# Side-chain swaps in an antibody Fv against a plasmid maintenance system killer protein

The target was a plasmid maintenance system killer protein, the toxin of a toxin–antitoxin pair. The site was a largely helical surface, rich in charged residues and bordered by loops.

Target sequence: MIASFGDKATRDVFDGTDSKEARSIPKELWRVAHRKLDMLDAARDLMDLRAPPSNHLEKLKGDSAGFWSIRVNEQYRVIFRFANGNADEVRIVDYH

Starting Fv: VH: QVQLQESGPGLVKPSQTLSLTCSFSGFSVDEEYYLNGWIRQPSGKGLEWLAYIDSDDEKTYNPSLKSRLTISKDTSKNQVSLKITSVTAADTAVYFCAREDSTGIAYWGQGTLVTVSS VL: DIQMTQSTSSLSASVGDRVTITCRASQRVGFWFAWYQQKPGKAVKLLIYYASSLKSGVPSRFSGSGSGTDYTLTISSLQQEDFATYFCQQSKKDPPTFGQGTKLEIK

In silico complex, binder last:
């Protein structure tokens, strides 16, 4: 379950609030990103996110240590902390 | 021109399996960011979403029907197929092939009627 | 499941009228909301997406509003070709669900 968002843009896309912050994420990605966020919200444990394999579930390192990621497309990912069935600090990020 | 064409049996007997195929022209079923799937409409009633499949072969089903539904795609034929097992009269409907883009369900076939009757 | 309710099943109006069609979601869906048009013998057509964005190729007399649970589709000056059934849809949560439809009949 998503317990918290790491920025307003991600929360607004998830909730369907058409804000300046939501529009910082390309509109053509909103439905794909929302599908990934919905998948994250429904997850009971981290291993649920291994399906589909195209999620490319990955534990991040360095400045993002403690975060996991799943793929939105070639450029964007959803990053999050996950513990006790909850996802925290959830963000849609540009991952060049 | 993007076109979707449903093909189905017309009439199916109760307890049998209903098989539907959608042929796509003007684009590929493997295009990234699109969802391809099925929606049905019983006579004089509302629309019911059934399933979609994406370019990664990720499948999503209506939970109320999930145990009876199988969606698949055949990239070489540019087709998406749906099977519904153990059909009853409640499965009588017009079945639409549909394709979702970033705006919503932007592409629809014209529908094919399937009647479940002895 | 999120229930979508169109309280009016049938509506009659004349060419040139302003028409509104309403839809209520059983919970907040924000802009994860769309309007569709269905005519007999034709493919269903997406009119409005993200609650208020006009789909390319749809006449500007169509508009959508709403942001929480209560939504409207407005046709500012009804034309003969607007005779159809109109469906609302939420895409906030799976399964996507549709309203029962409002049939617009032209007098």
């Amino acid at each position: 379950m998503i317990a918290s968002f790491g920025d307003k843009a991600t929360r607004d896309v998830f909730d369907g609030t058409d804000s300046k912050e939501a529009r910082s994420i390309p509109k053509e990605l909103w439905r794909v990103a929302h599908r990934k966020l919905d998948m994250l919200d429904a997850a009971r444990d981290l291993m649920d996110l291994r399906a589909p394999p195209s999620n490319h579930l990955e534990k991040l390192k360095g400045d993002s240590a403690g975060f996991w990621s799943i793929r939105v497309n070639e450029q964007y990912r959803v990053i999050f902390r996950f513990a006790n069935g909850n996802a925290d600090e959830v963000r849609i990020v540009d991952y060049h | 021109q993007v076109q979707l064409q449903e093909s189905g049996p017309g009439l199916v007997k109760p307890s049998q399996t209903l098989s539907l195929t959608c042929s796509f022209s003007g684009f590929s079923v493997d295009e990234e960011y699109y969802l391809n799937g099925w929606i049905r409409q019983p006579s004089g009633k509302g629309l019911e979403w059934l399933a979609y499949i994406d370019s990664d072969d990720e499948k999503t089903y209506n939970p109320s029907l999930k145990s009876r539904l199988t969606i698949s795609k055949d990239t070489s034929k540019n087709q998406v197929s749906l099977k519904i097992t153990s059909v009853t009269a409640a499965d009588t409907a017009v079945y639409f092939c549909a394709r979702e883009d970033s705006t919503g369900i932007a592409y629809w076939g014209q529908g094919t009627l399937v009647t479940v009757s002895s | 499941d999120i229930q979508m309710t169109q309280s009016t099943s049938s509506l009659s109006a004349s060419v040139g009228d302003r028409v509104t069609i309403t839809c209520r979601a059983s919970q907040r869906v924000g802009f994860w909301f769309a309007w569709y048009q269905q005519k007999p013998g034709k493919a269903v057509k997406l009119l409005i997406y993200y609650a208020s964005s006009l789909k390319s190729g749809v006449p500007s007399r169509f508009s959508g509003s709403g942001s929480g649970t209560d939504y409207t589709l407005t046709i500012s000056s009804l034309q003969q070709e607007d005779f159809a059934t109109y469906f609302c849809q939420q895409s906030k949560k799976d399964p996507p669900t549709f309203g029962q439809g409002t049939k617009l009949e032209i007098k």

All structures and changes in binding came from computation, not experiment. Numbering is sequential along each chain. Binder residues carry HC (heavy chain) or LC (light chain), and unprefixed residues belong to the target.

Initially, the LC faced V13–D18 and the helix bearing W30, R31 and H34. The HC met that helix too and extended to P52, S54, R71 and N73. Each mutant was built on and compared with the best design so far, called the reference.

## 1. HC T103N/LC W32Y

HC T103N/LC W32Y left predicted binding essentially unchanged. LC W32, in CDR-L1, had hydrogen-bonded to the V13 and F14 backbones and packed against V13, W30, R31 and H34. Tyrosine bonded to the V13 and W30 backbones and lay against G16 and H34, suggesting that another aromatic hydrogen-bond donor could serve. The CDR-H3 swap removed only a marginal R31 contact. Neither swap was kept.

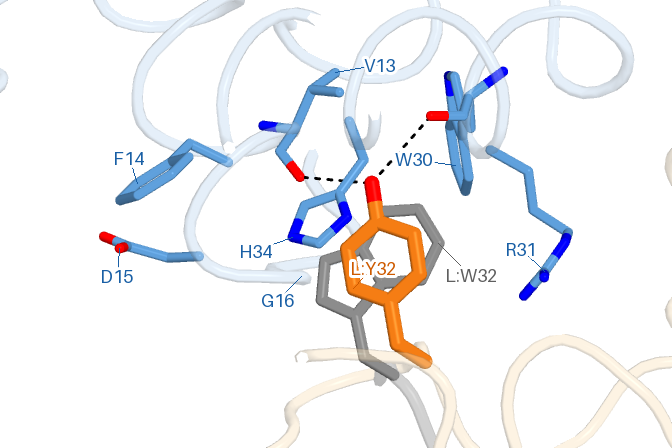
LC W32Y, with the old side chain gray, the new one orange and target residues, including V13, F14, W30 and H34, blue. Only one of the repeated predictions is pictured each time, with dashes for its possible hydrogen bonds; the description keeps to bonds found in a majority of the models.

## 2. HC T103W/LC G30S

Predicted binding was greatly reduced by HC T103W/LC G30S. HC T103 had only grazed R31, as LC G30 had D15 and G16. The mutant could not be placed reliably on the target, so its contacts were unknown. Added bulk in CDR-H3 or loss of the flexible CDR-L1 glycine could have been responsible.

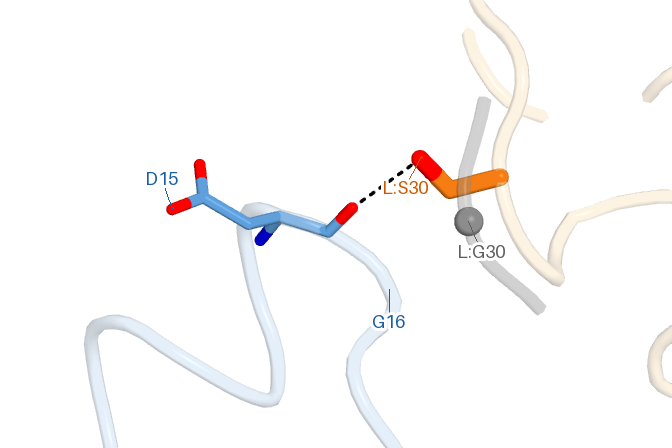
LC G30S beside target D15 and G16.

## 3. LC G30P

LC G30P alone sharply reduced predicted binding and yielded no dependable model of the complex. The glycine's faint contacts with D15 and G16 seemed too minor to explain this. Because both mutants lacking it fared badly, it may have permitted a backbone shape or close approach that CDR-L1 needed.

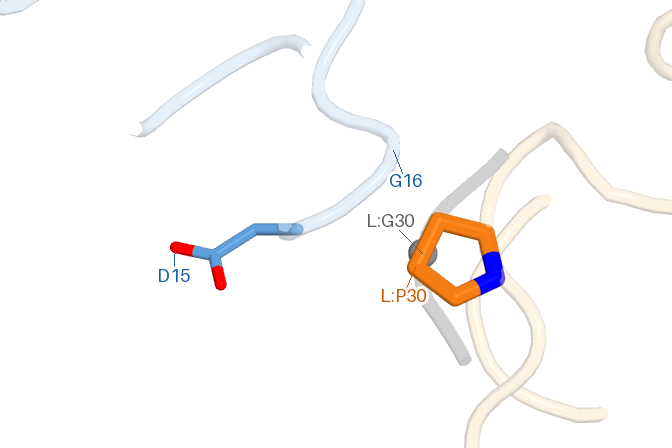
LC G30P beside target D15 and G16.

## 4. HC D101E

With HC D101E, predicted binding was reduced. This CDR-H3 swap kept the negative charge and added one methylene group. Both side chains merely brushed R31, so the contacts did not explain the loss.

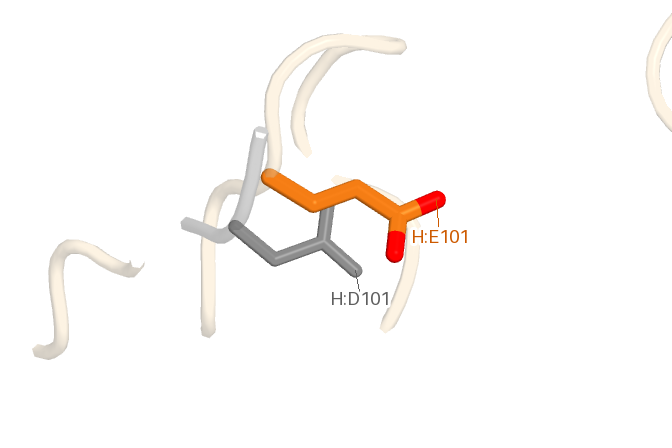
HC D101E, with no target residue near enough to be drawn.

## 5. LC R28H/F31S

LC R28H/F31S caused a large reduction in predicted binding. In CDR-L1, histidine lost the arginine's hydrogen bonds to T17 and the D15 backbone. LC F31 had covered G16, T17, D18 and W30, whereas serine packed only against G16, and the main-chain hydrogen bond moved from G16 to D15. HC contacts also shifted, with HC D56 replacing HC E32 as the salt-bridge partner of R71. A looser hold on the target loop was a likely cause, though the swaps were not separated.

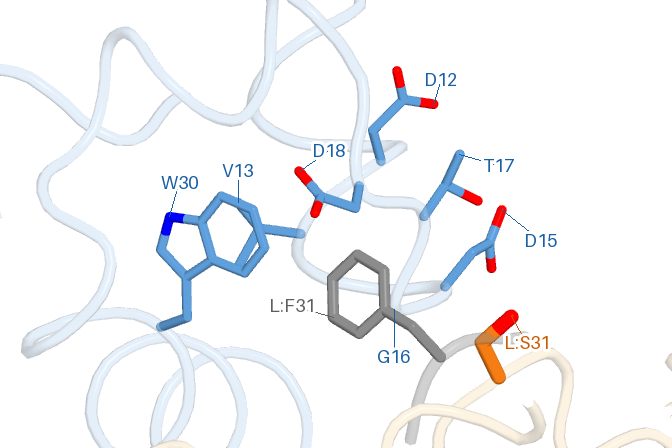
LC F31S with target D15–D18 and W30.

## 6. LC W32L/K92S

Predicted binding was reduced in the LC W32L/K92S mutant. Leucine still packed against R31 and H34 but lost V13 and W30, and its side chain could not donate hydrogen bonds. In CDR-L3, LC K92 had bonded to the F14 backbone, rested against D15 and bonded through its own backbone to H34; serine only skimmed H34 and D38. The HC E32–R71 salt bridge also disappeared. These losses apparently outweighed contacts gained elsewhere.

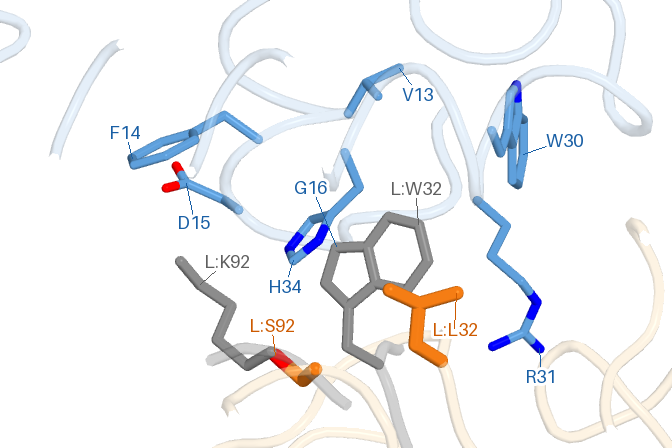
LC W32L/K92S with target V13–G16, W30, R31 and H34.

## 7. HC L35N/LC S91L

After HC L35N/LC S91L, predicted binding was about the same. Asparagine in CDR-H1 gave up most of the packing against R35. Leucine in CDR-L3 replaced the serine's hydrogen bond to R31 with packing and a main-chain bond. LC D94 gained a salt bridge to R35, while HC D56 lost its bond to S54. Gains and losses may have cancelled, and the reference stayed.

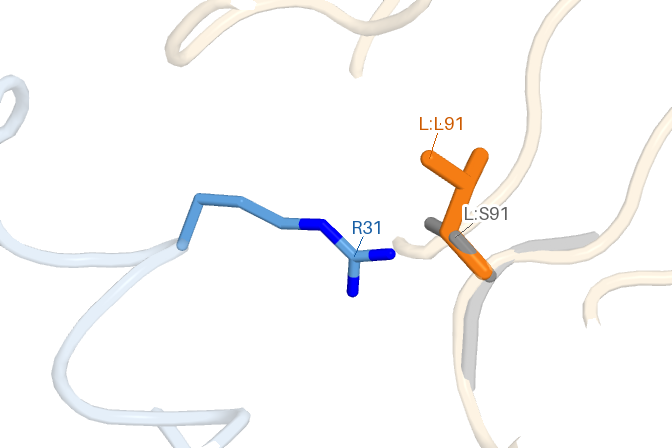
LC S91L next to target R31.

## 8. LC S91N/K92T

The paired CDR-L3 swaps LC S91N/K92T reduced predicted binding. Asparagine engaged R31 much as leucine had in mutant 7. Threonine kept the main-chain bond to H34 but lost F14 and D15, and HC E100 stopped packing against R31. New salt bridges from LC K93 to D38 and D41 evidently did not compensate, but neither swap could be blamed individually.

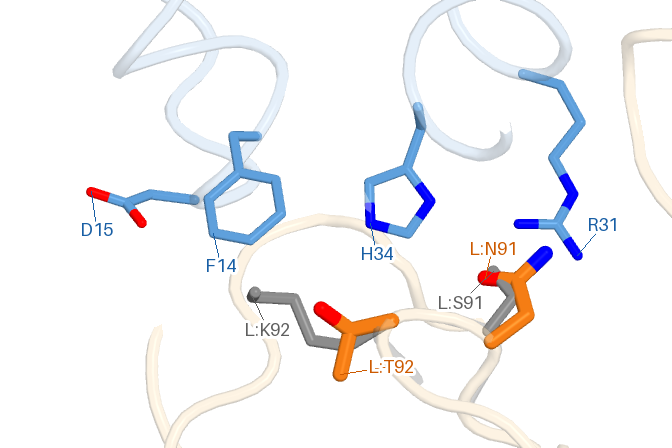
LC S91N/K92T with target F14, D15, R31 and H34.

## 9. LC W32I

Predicted binding was strongly reduced by LC W32I, and no trustworthy binding geometry emerged. Like leucine, isoleucine lacked the broad ring and the donor with which tryptophan had engaged V13, F14 and the neighboring helix. Its branching near the backbone may have added a further penalty.

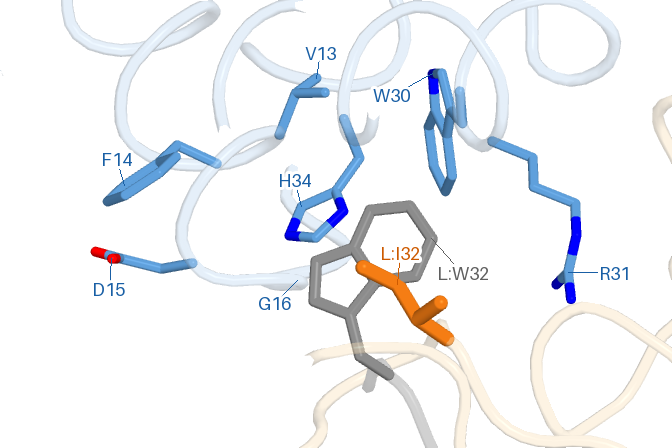
LC W32I among target V13–G16, W30, R31 and H34.

## 10. HC G104K

HC G104K reduced predicted binding. The CDR-H3 glycine had scarcely reached R31, and lysine found no lasting partner, although HC S102 gained a hydrogen bond to the E28 backbone. The contacts left the result unexplained. The starting design remained the reference.

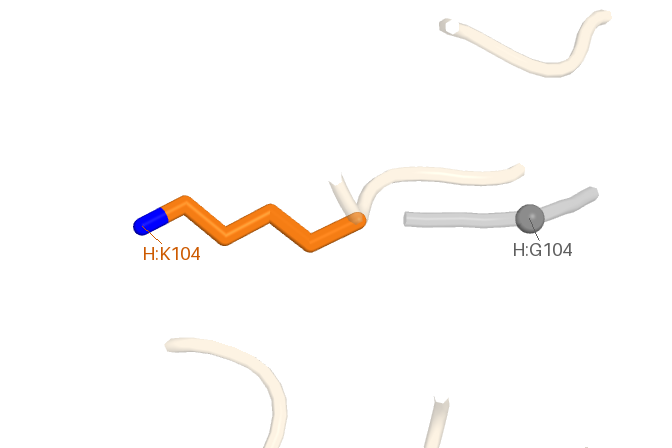
HC G104K, with the old binder laid onto the new pose and no target residue close enough to show.

## 11. HC V29I/Y33H

HC V29I/Y33H improved predicted binding and became the reference. In CDR-H1, HC position 29 made no persistent target contact before or after. Histidine kept the tyrosine's packing against V32 but lost its packing and hydrogen bond with N73. Elsewhere, LC S91 switched to a main-chain bond with R31, and HC E100 ceased packing there. The contacts offered no clear reason for the gain, which could have come from either swap.

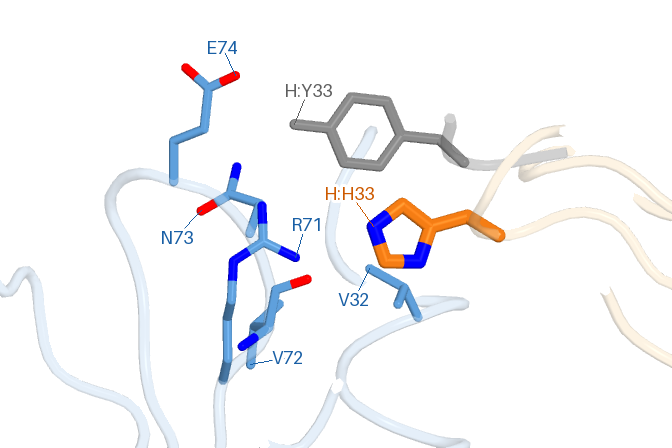
HC Y33H with target V32 and R71–E74.

## 12. LC K92F

Predicted binding was effectively unchanged by LC K92F, which was not retained. Phenylalanine lost the F14 and D15 contacts but preserved the main-chain bond to H34, so the lysine's charge appeared dispensable. A large side chain may have mattered, although the smaller serine and threonine had been tried only alongside other swaps.

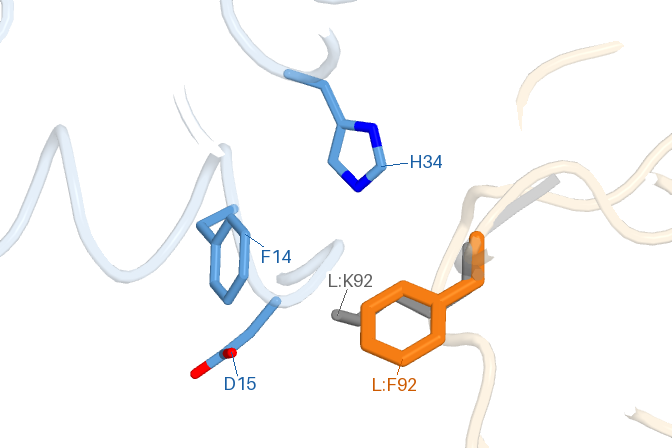
LC K92F near target F14, D15 and H34.

## 13. HC E58M

With HC E58M, predicted binding improved, and the swap was carried forward. In the reference, this CDR-H2 glutamate made only glancing contact with P52, whereas methionine packed against it. A flexible, nonpolar side chain probably suited the proline ring better than a carboxylate did.

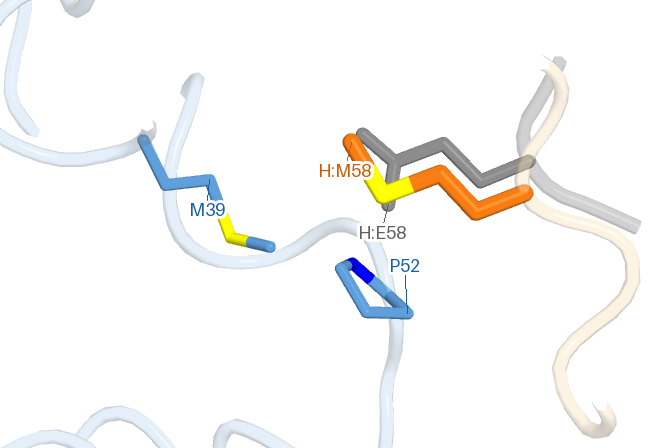
HC E58M with target M39 and P52.

## 14. HC S102F/LC D94N

Predicted binding was improved by HC S102F/LC D94N, making this mutant the reference. The CDR-H3 phenylalanine still packed against E28, and its backbone and that of HC T103 now hydrogen-bonded to R31. HC E100 exchanged its R31 salt bridge for packing, LC S91 returned to a side-chain bond with R31, and LC K92 lost its bond to F14. LC position 94 had no stable contact in either form. The reorganization around R31 plausibly helped, but neither swap was tested alone.

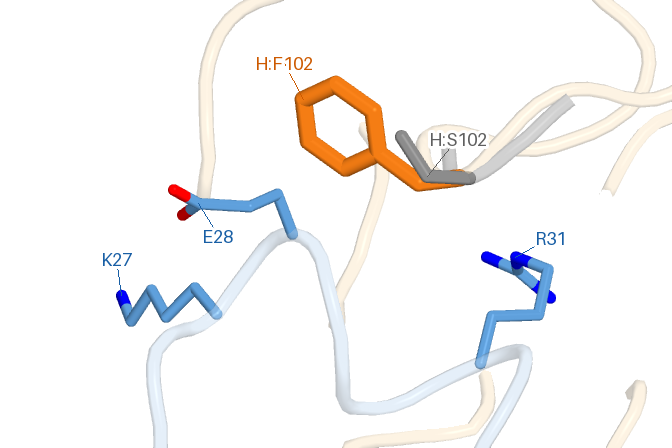
HC S102F with target K27, E28 and R31.

## 15. HC E32Q/LC V29E

The HC E32Q/LC V29E mutant showed reduced predicted binding. Neutral glutamine in CDR-H1 lost the salt bridge to R71, while LC position 29 remained at the fringe of D15 and G16. R31 also lost its contacts with HC E100, HC F102 and HC T103. Removing the ion pair or placing an acid near D15 could each have contributed.

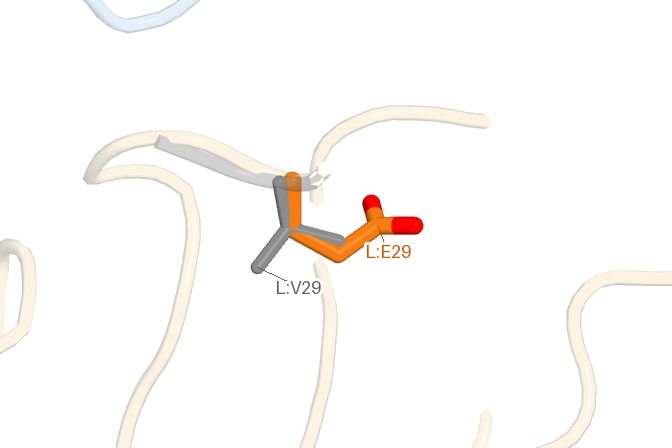
LC V29E, with no target residue within drawing range.

## 16. HC D56V/LC F31L

HC D56V/LC F31L greatly reduced predicted binding. Valine in CDR-H2 lost the aspartate's hydrogen bond to S54 and its packing against P52. Leucine preserved the phenylalanine's contacts except that with V13. HC H33 also lost a main-chain bond to R35, and HC E100 and HC T103 lost contacts with R31. The penalty may have reflected this wider loosening, and it could not be assigned to one swap.

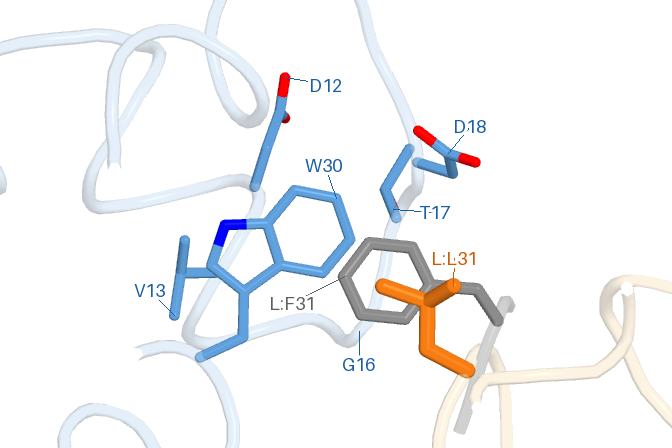
LC F31L with target V13, G16–D18 and W30.

## The resulting design

Mutant 14 was the best overall, carrying HC V29I/Y33H/E58M/S102F and LC D94N. Its predicted binding was greatly improved over the start, and its interface was modelled with confidence.

Final Fv: VH: QVQLQESGPGLVKPSQTLSLTCSFSGFSIDEEHYLNGWIRQPSGKGLEWLAYIDSDDMKTYNPSLKSRLTISKDTSKNQVSLKITSVTAADTAVYFCAREDFTGIAYWGQGTLVTVSS VL: DIQMTQSTSSLSASVGDRVTITCRASQRVGFWFAWYQQKPGKAVKLLIYYASSLKSGVPSRFSGSGSGTDYTLTISSLQQEDFATYFCQQSKKNPPTFGQGTKLEIK

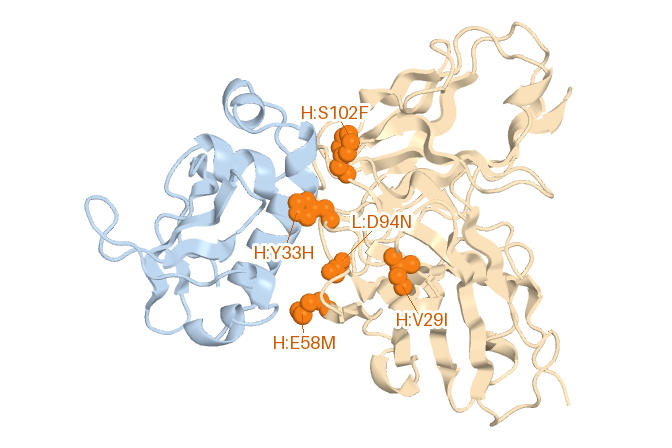
The whole final complex, with the target pale blue, the binder pale orange and side chains that differ from the start as orange spheres.

## What the predictions favored

On the LC, the predictions favored a CDR-L1 fitted against V13–D18 and the adjacent helix. That meant an aromatic hydrogen-bond donor at LC position 32, glycine at LC position 30 and, on evidence from paired swaps, LC F31 for packing and LC R28 for polar contacts. LC Y50 added packing against K27 and W30 but was never varied. LC position 92 accepted either lysine or phenylalanine.

On the HC, they favored nonpolar methionine at position 58 against P52 and, as parts of pairs, HC H33 against V32 and HC F102 against E28. The best design surrounded R31 with hydrogen bonds from the CDR-H3 backbone and LC S91. It also kept acids where they had partners: HC E32 with R71, HC D56 with S54 and HC E100 with R35.

The predictions disfavored aliphatic residues at LC position 32, proline at LC position 30, and the longer side chains of HC D101E and HC G104K. Both mutants that shrank LC F31 also fared poorly. Sparse target contact did not make a position safe to swap, particularly at the loop glycines.